# Fitting a nanobody to a DUF2190 family protein

This site on a DUF2190 family protein from Eubacteriales mixes small hydrophobic side chains with charged groups and exposed backbone. A binder must cover the greasy parts while replacing the hydrogen bonds that polar groups lose when water leaves. Every complex here is modelled, and every binding outcome is a prediction drawn from those models.

Target: MNYNQIGDVTATFRTSGNVLVGDLVSLKENSTVQSAAADEEIIGVCVSKNGIYAGVQVRGGVTVACADSALKVGYRQLKAAADNKIALGTAGAYHLVVSVDTAAETAMVLL

Starting nanobody: QVQLQESGGGLVQAGGSLRLSCAASGSTSRIHRTGWYRQAPGKEREQVAGIFSSGRTDYADSVKGRFTISRDNDTVYLQMNSLKPEDTAVYYCAAEIIIASSSYEEYKYWGQGTQVTVSS

The two are predicted to dock like this:
Amino acid sequence: MNYNQIGDVTATFRTSGNVLVGDLVSLKENSTVQSAAADEEIIGVCVSKNGIYAGVQVRGGVTVACADSALKVGYRQLKAAADNKIALGTAGAYHLVVSVDTAAETAMVLL
Amino acid sequence: QVQLQESGGGLVQAGGSLRLSCAASGSTSRIHRTGWYRQAPGKEREQVAGIFSSGRTDYADSVKGRFTISRDNDTVYLQMNSLKPEDTAVYYCAAEIIIASSSYEEYKYWGQGTQVTVSS
């Protein structure tokens, strides 16, 4: 069973800049995403591209590189870090951290 | 895509040192981990050392204390000291890229390899 595909919701957004499949994304403006820069709120992950449009998974599980070695399971406030990673934040939405793999420096989180 | 070019291999006497380089080009910003691997004749390819984008490193037990992996921008180095004949192998670098997704996926890109020969 692929745990990461349970409950996924994907929506189409316009892109600003060079958004790649696999990027964590943030909202730049109405209906428009960009690759999430450090400290930005994560609204989803780009799962497809067609021209200037991206399919963005906005709900469900994703496995992502983690910048914080102190990240633990449970509901945590998360933000984007550099290089397509997540980090602990001090504001914004909570995300359920389902698992942390410290050896691989990754975590599985629900969007 | 990521292209990797190894250099720095060669022939060295036991107890000697070599420094391998792995220069990455292309879409390098997403590299999560770069590793050095080696394959001796008749053996399976094995991990030697790795460095994460975080800077954390790991080493095979057989090389701990003798080899040091490091990174400067898009170039990863393997300093090999106190070389032994059993270190003789083709050394490959590999770059691992993680695509954030509902189905975890990792791409690994390989260099062409560089020969290291340690004579007694």

Numbering is sequential along each chain. Substitutions are made in the incumbent, the best nanobody so far.

## R56W and S102Y

Q: Binder Arg56 bonds to target Glu105 and the Ala103 backbone, and binder Ser102 to target Asn4 and Asp8. How do these substitutions affect binding?

A: Very negatively, the prediction says. No reliable complex emerges. Lost polar bonds or added aromatic bulk could be responsible.

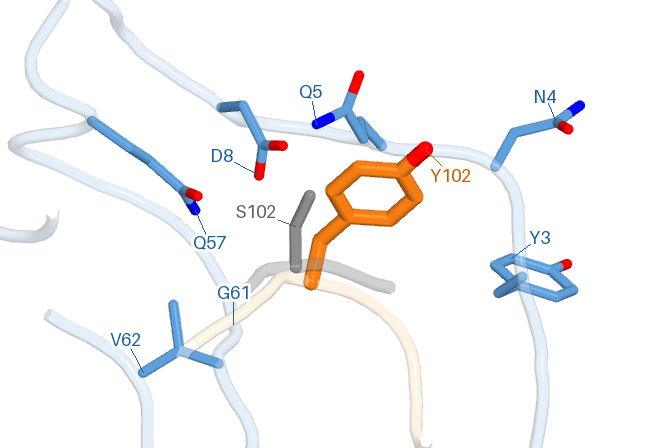
S102Y near target Asn4 and Asp8, with the old side chain gray, the new one orange and target residues blue. Only one of the repeated predictions is pictured each time, with dashes for its possible hydrogen bonds; some don't hold up in repeat predictions, and the text doesn't count them.

## I99A and A100L

Q: Binder Ile99 and Ala100 meet target Gly22, the alanine through a backbone hydrogen bond while also touching target Val64. Is this design better or worse?

A: Worse; predicted binding drops. Ala99 only grazes target Thr63, and Leu100's contact with target Val45 apparently fails to compensate.

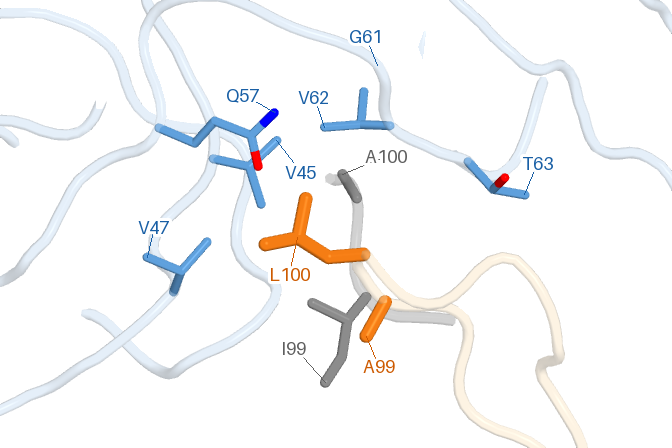
I99A and A100L near target Val45 and Thr63, with the old binder overlaid on the new pose.

## S101Y, S102I and Y104S

Q: Binder Ser101 and Tyr104 contact target Thr63, while Ser102 bonds to target Asn4 and Asp8. Does replacing them cost affinity?

A: Yes, predicted affinity falls. Tyr101 reaches target Asn4 and Val47, but Ile102 and Ser104 make no lasting contact, perhaps outweighing that gain.

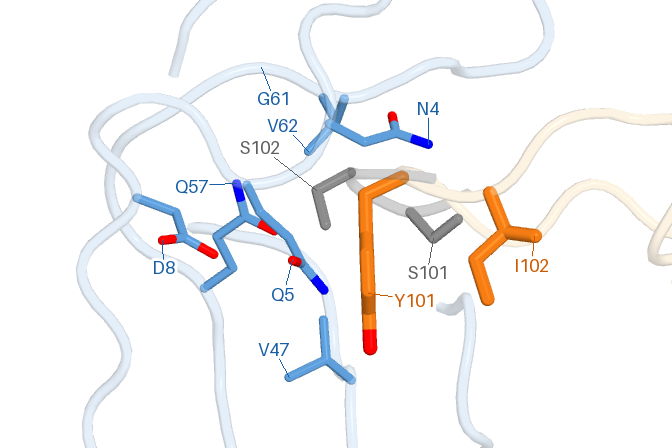
S101Y and S102I near target Asn4, Asp8 and Val47.

## S27Y, I98V and S101T

Q: Binder Ser27 has no regular partner, Ile98 touches target Thr106, and Ser101 pairs backbones with target Thr63. What is the impact here?

A: Positive, by prediction, so this becomes the incumbent. Tyr27 covers target Leu20, and Val98 keeps its predecessor's contact. Thr101 nestles against target Val45, Gln57 and Val62, hydrogen-bonding to the glutamine. Threonine's methyl and hydroxyl plausibly suit this mixed patch, though no substitution is tested alone.

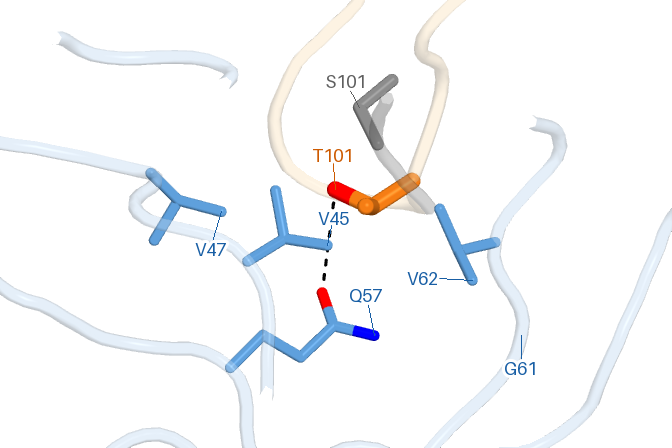
S101T near target Val45, Gln57 and Val62.

## Y27S and F52S

Q: Binder Tyr27 rests on target Leu20, and Phe52 on target Ala104 and Glu105. Do serines bind better or worse?

A: Far worse, in the model, which finds no convincing pose. The starting design docks with Ser27, so suspicion falls on losing the Phe52 ring, without proof.

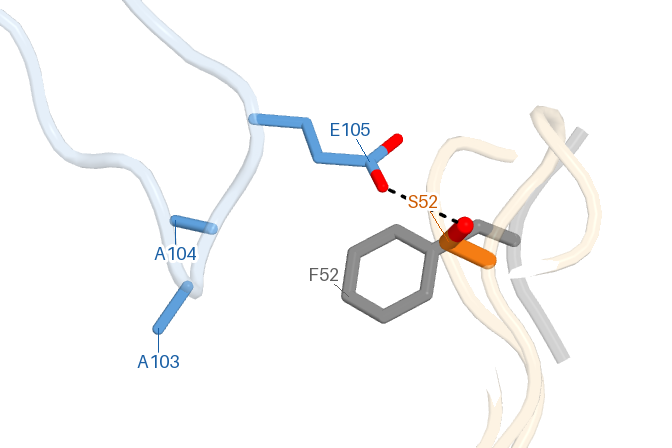
F52S near target Ala104 and Glu105.

## Y27E and Y104R

Q: Binder Tyr27 touches target Leu20, and Tyr104 now lies across target Val21, Gly22 and Val47. Is affinity lost?

A: Yes, a large loss is predicted, with no dependable pose. Charged side chains probably suit these nonpolar surfaces poorly.

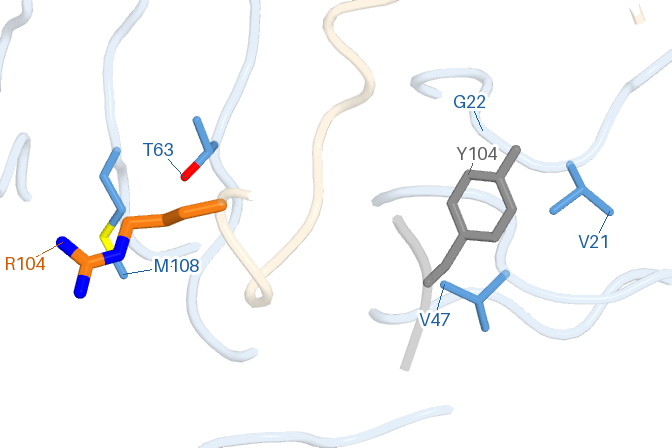
Y104R near target Val21 and Val47, with the variant overlaid on the earlier pose.

## T101A and Y104G

Q: Binder Thr101 meets target Val45, Gln57 and Val62, and Tyr104 covers target Val21, Gly22 and Val47. What does trimming both do?

A: The computed effect is strongly negative. Ala101 and Gly104 merely brush the target, presumably being too small to cover the valines.

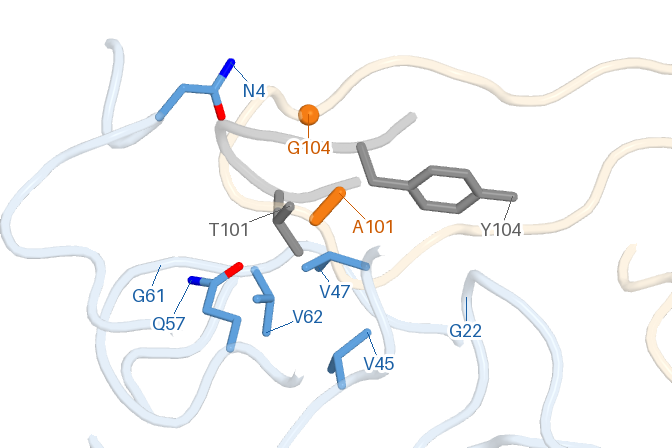
T101A and Y104G near target Val45, Val47 and Gln57.

## Y27H and R30I

Q: Binder Tyr27 touches target Leu20, while Arg30 contacts target Val21 and Gly22 and forms a salt bridge with target Asp23. Does this design bind better or worse?

A: Better; predicted binding improves, making it the incumbent. His27 keeps the leucine contact and hydrogen-bonds to target Asp23, while Ile30 leans on target Asn84. Histidine may replace arginine as the aspartate's partner, so the substitutions could work together.

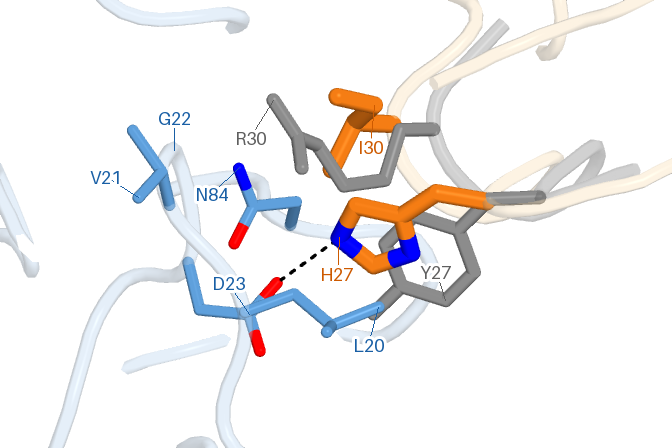
Y27H and R30I near target Leu20, Asp23 and Asn84.

## R56S and S102R

Q: Binder Arg56 bonds to target Ala103 and Glu105, and Ser102 touches target Gln5 and bonds to its Asp8. Does affinity drop?

A: Yes, sharply, by prediction. Ser56 hydrogen-bonds to target Glu105 and Arg102 forms a salt bridge with target Asp8, but binder Ile99 and Thr101 leave target Val45. The new charge pair seemingly cannot repay the lost packing and original salt bridge.

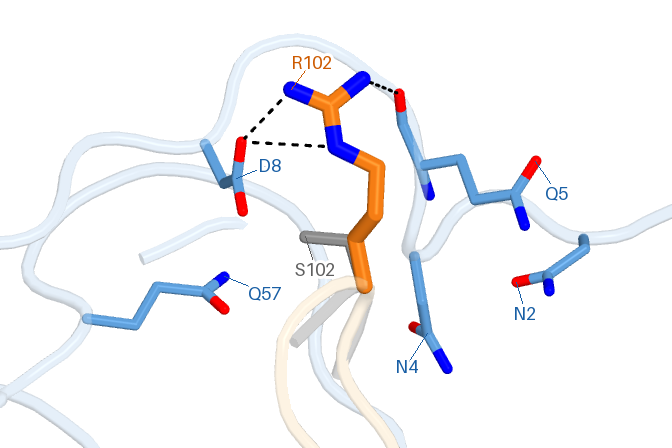
S102R near target Asn4 and Asp8.

## S102H and Y104L

Q: Binder Ser102 meets target Gln5 and Asp8, and Tyr104 covers target Val21, Gly22 and Val47. How does binding respond?

A: Negligibly, in the model, so the incumbent stays. His102 lies against target Asn4, Gln5 and Asp8. Leu104 keeps both valine contacts, suggesting that an aliphatic side chain can serve there.

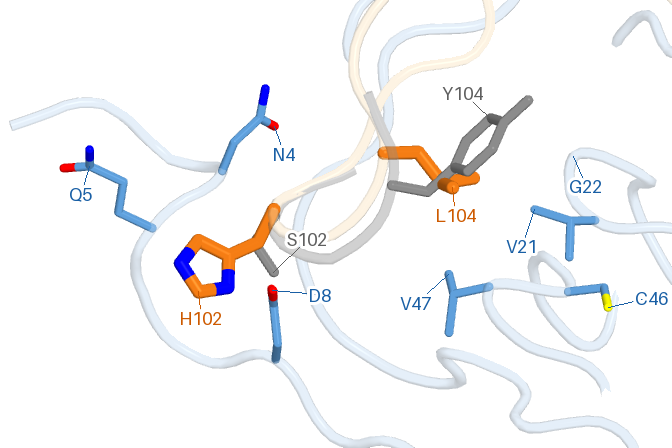
S102H and Y104L near target Asp8, Val21 and Val47.

## S53N, S54L and Y104L

Q: Binder Ser53 and Ser54 hydrogen-bond to target Lys85 and Glu105 respectively, and Tyr104 spans target Val21, Gly22 and Val47. Is the variant better or worse?

A: Much worse, by prediction, with no trustworthy pose. Leu104 is tolerated in the previous design, so replacing the small polar serines is the likelier problem.

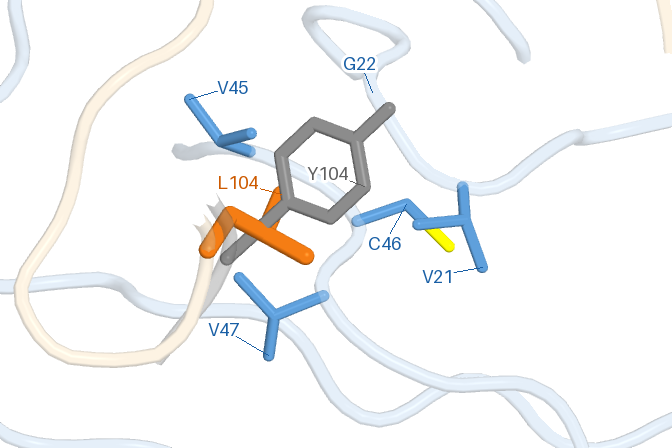
Y104L near target Val21 and Val47.

## I30P and V98I

Q: Binder Ile30 touches target Asn84, and Val98 touches target Ala65 and Thr106. Does this design lose affinity?

A: Yes, predicted affinity falls steeply. The pose shifts: Pro30 meets target Asp83, Ile98 keeps only target Thr106, and binder His27 loses its partners. Proline may distort CDR1, though its effect is not isolated.

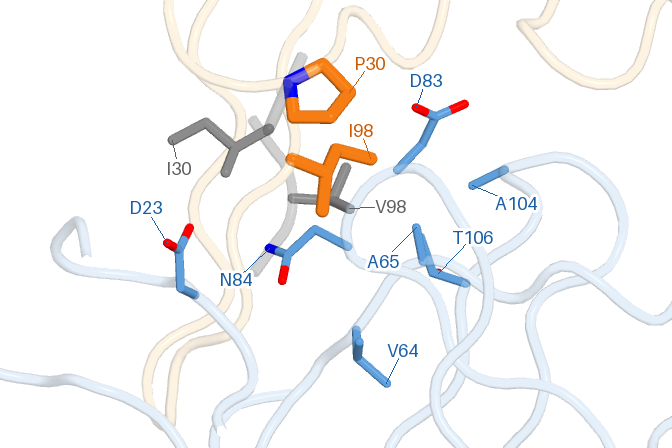
I30P and V98I near target Asp83, Asn84 and Thr106.

## I99G, S102T and S103P

Q: Binder Ile99 sits among target Gly22, Leu24, Val45 and Val62, Ser102 meets target Gln5 and Asp8, and Ser103 touches target Val47. What is the impact?

A: Strongly negative, the model suggests. Gly99 skims target Thr63, Thr102 and Pro103 disengage, and binder Ala100 loses its backbone bond to target Thr63. Lost hydrophobic bulk and altered loop shape may both contribute.

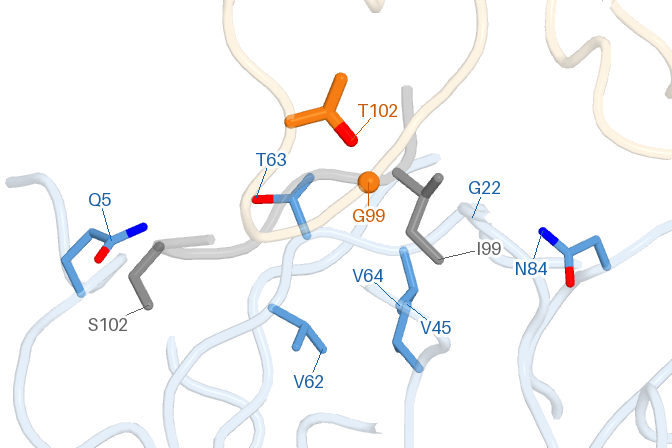
I99G and S102T near target Gln5, Val45 and Val62.

## I30V, S102R and S103R

Q: Binder Ile30 touches target Asn84, Ser102 meets target Gln5 and Asp8, and Ser103 touches target Val47. Does binding rise or fall?

A: It is predicted to fall greatly. Val30 retains the asparagine contact, Arg102 rests against target Asp8 without a salt bridge, and Arg103 hardly engages. Adjacent arginines may be too bulky here.

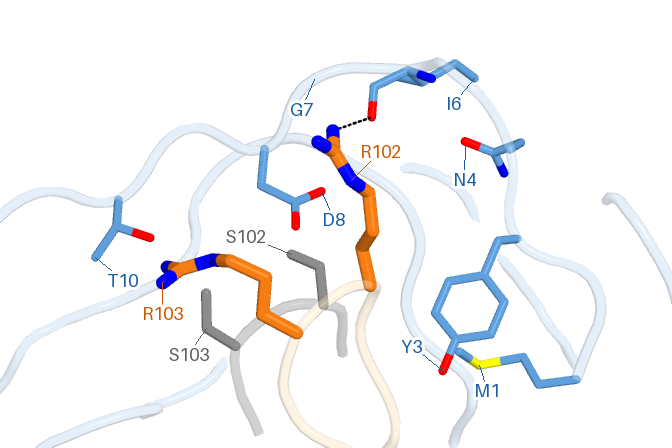
S102R and S103R near target Asp8 and Thr10.

## S29R, S102G and Y104S

Q: Binder Ser29 grazes target Asp83 and Asn84, Ser102 bonds to target Asp8, and Tyr104 covers target Val21, Gly22 and Val47. Does affinity suffer?

A: Yes, computed affinity declines. Arg29 gains a salt bridge with target Asp23, but Gly102 and Ser104 largely let go, which probably costs more.

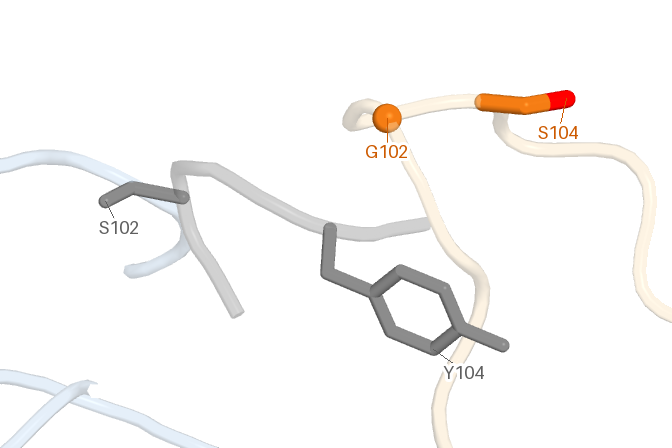
S102G and Y104S, with the old binder overlaid on the new pose and no target residue near enough to draw.

## H27Y, S29F and S53Q

Q: Binder His27 holds target Leu20 and Asp23, Ser29 skims target Asp83 and Asn84, and Ser53 bonds to target Lys85. What do larger residues do?

A: Their expected effect is very negative. No credible complex forms, so contacts cannot explain why, though crowding is possible.

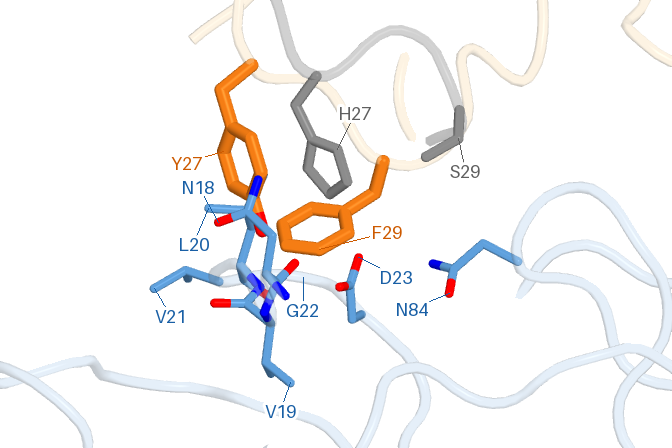
H27Y and S29F near target Leu20 and Asp23, with the variant overlaid on the earlier pose.

## What this target wants

The best design carries S27H, R30I, I98V and S101T. It is predicted to bind far better than the start, with moderate confidence in its interface.

Final nanobody: QVQLQESGGGLVQAGGSLRLSCAASGHTSIIHRTGWYRQAPGKEREQVAGIFSSGRTDYADSVKGRFTISRDNDTVYLQMNSLKPEDTAVYYCAAEIVIATSSYEEYKYWGQGTQVTVSS

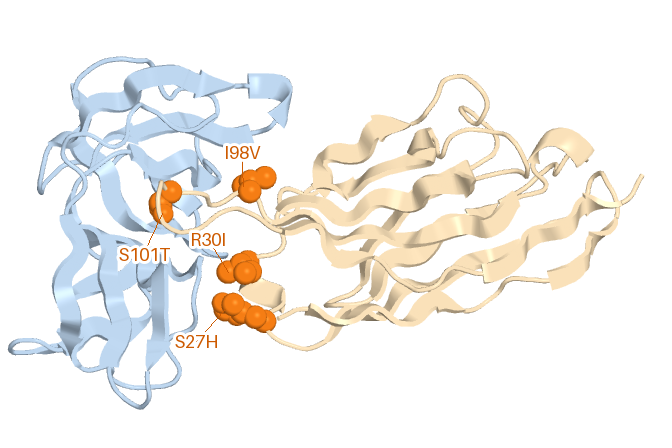
The final complex, with the target pale blue, the binder pale orange and side chains that differ from the start as orange spheres.

The predictions favor a CDR3 that covers the target's nonpolar surface, with compact Val98, hydrophobic Ile99, and tyrosine or leucine at 104. Binder Thr101 combines packing with a hydrogen bond, and Ala100 pairs with the target backbone. Position 102 accepts serine or histidine, while both designs with arginine there fare poorly despite nearby target Asp8.

In CDR1, they favor His27, which both packs and hydrogen-bonds, alongside nonpolar Ile30. Binder His32, Phe52, Ser54 and Arg56 surround target Glu105, and small, polar Ser53 serves target Lys85.

Because the substitutions come in groups, these preferences remain inferences. They argue against stripping side chains from 99, 101 or 104, introducing proline at 30 or 103, disturbing the CDR2 contacts, or trading established packing for a new salt bridge.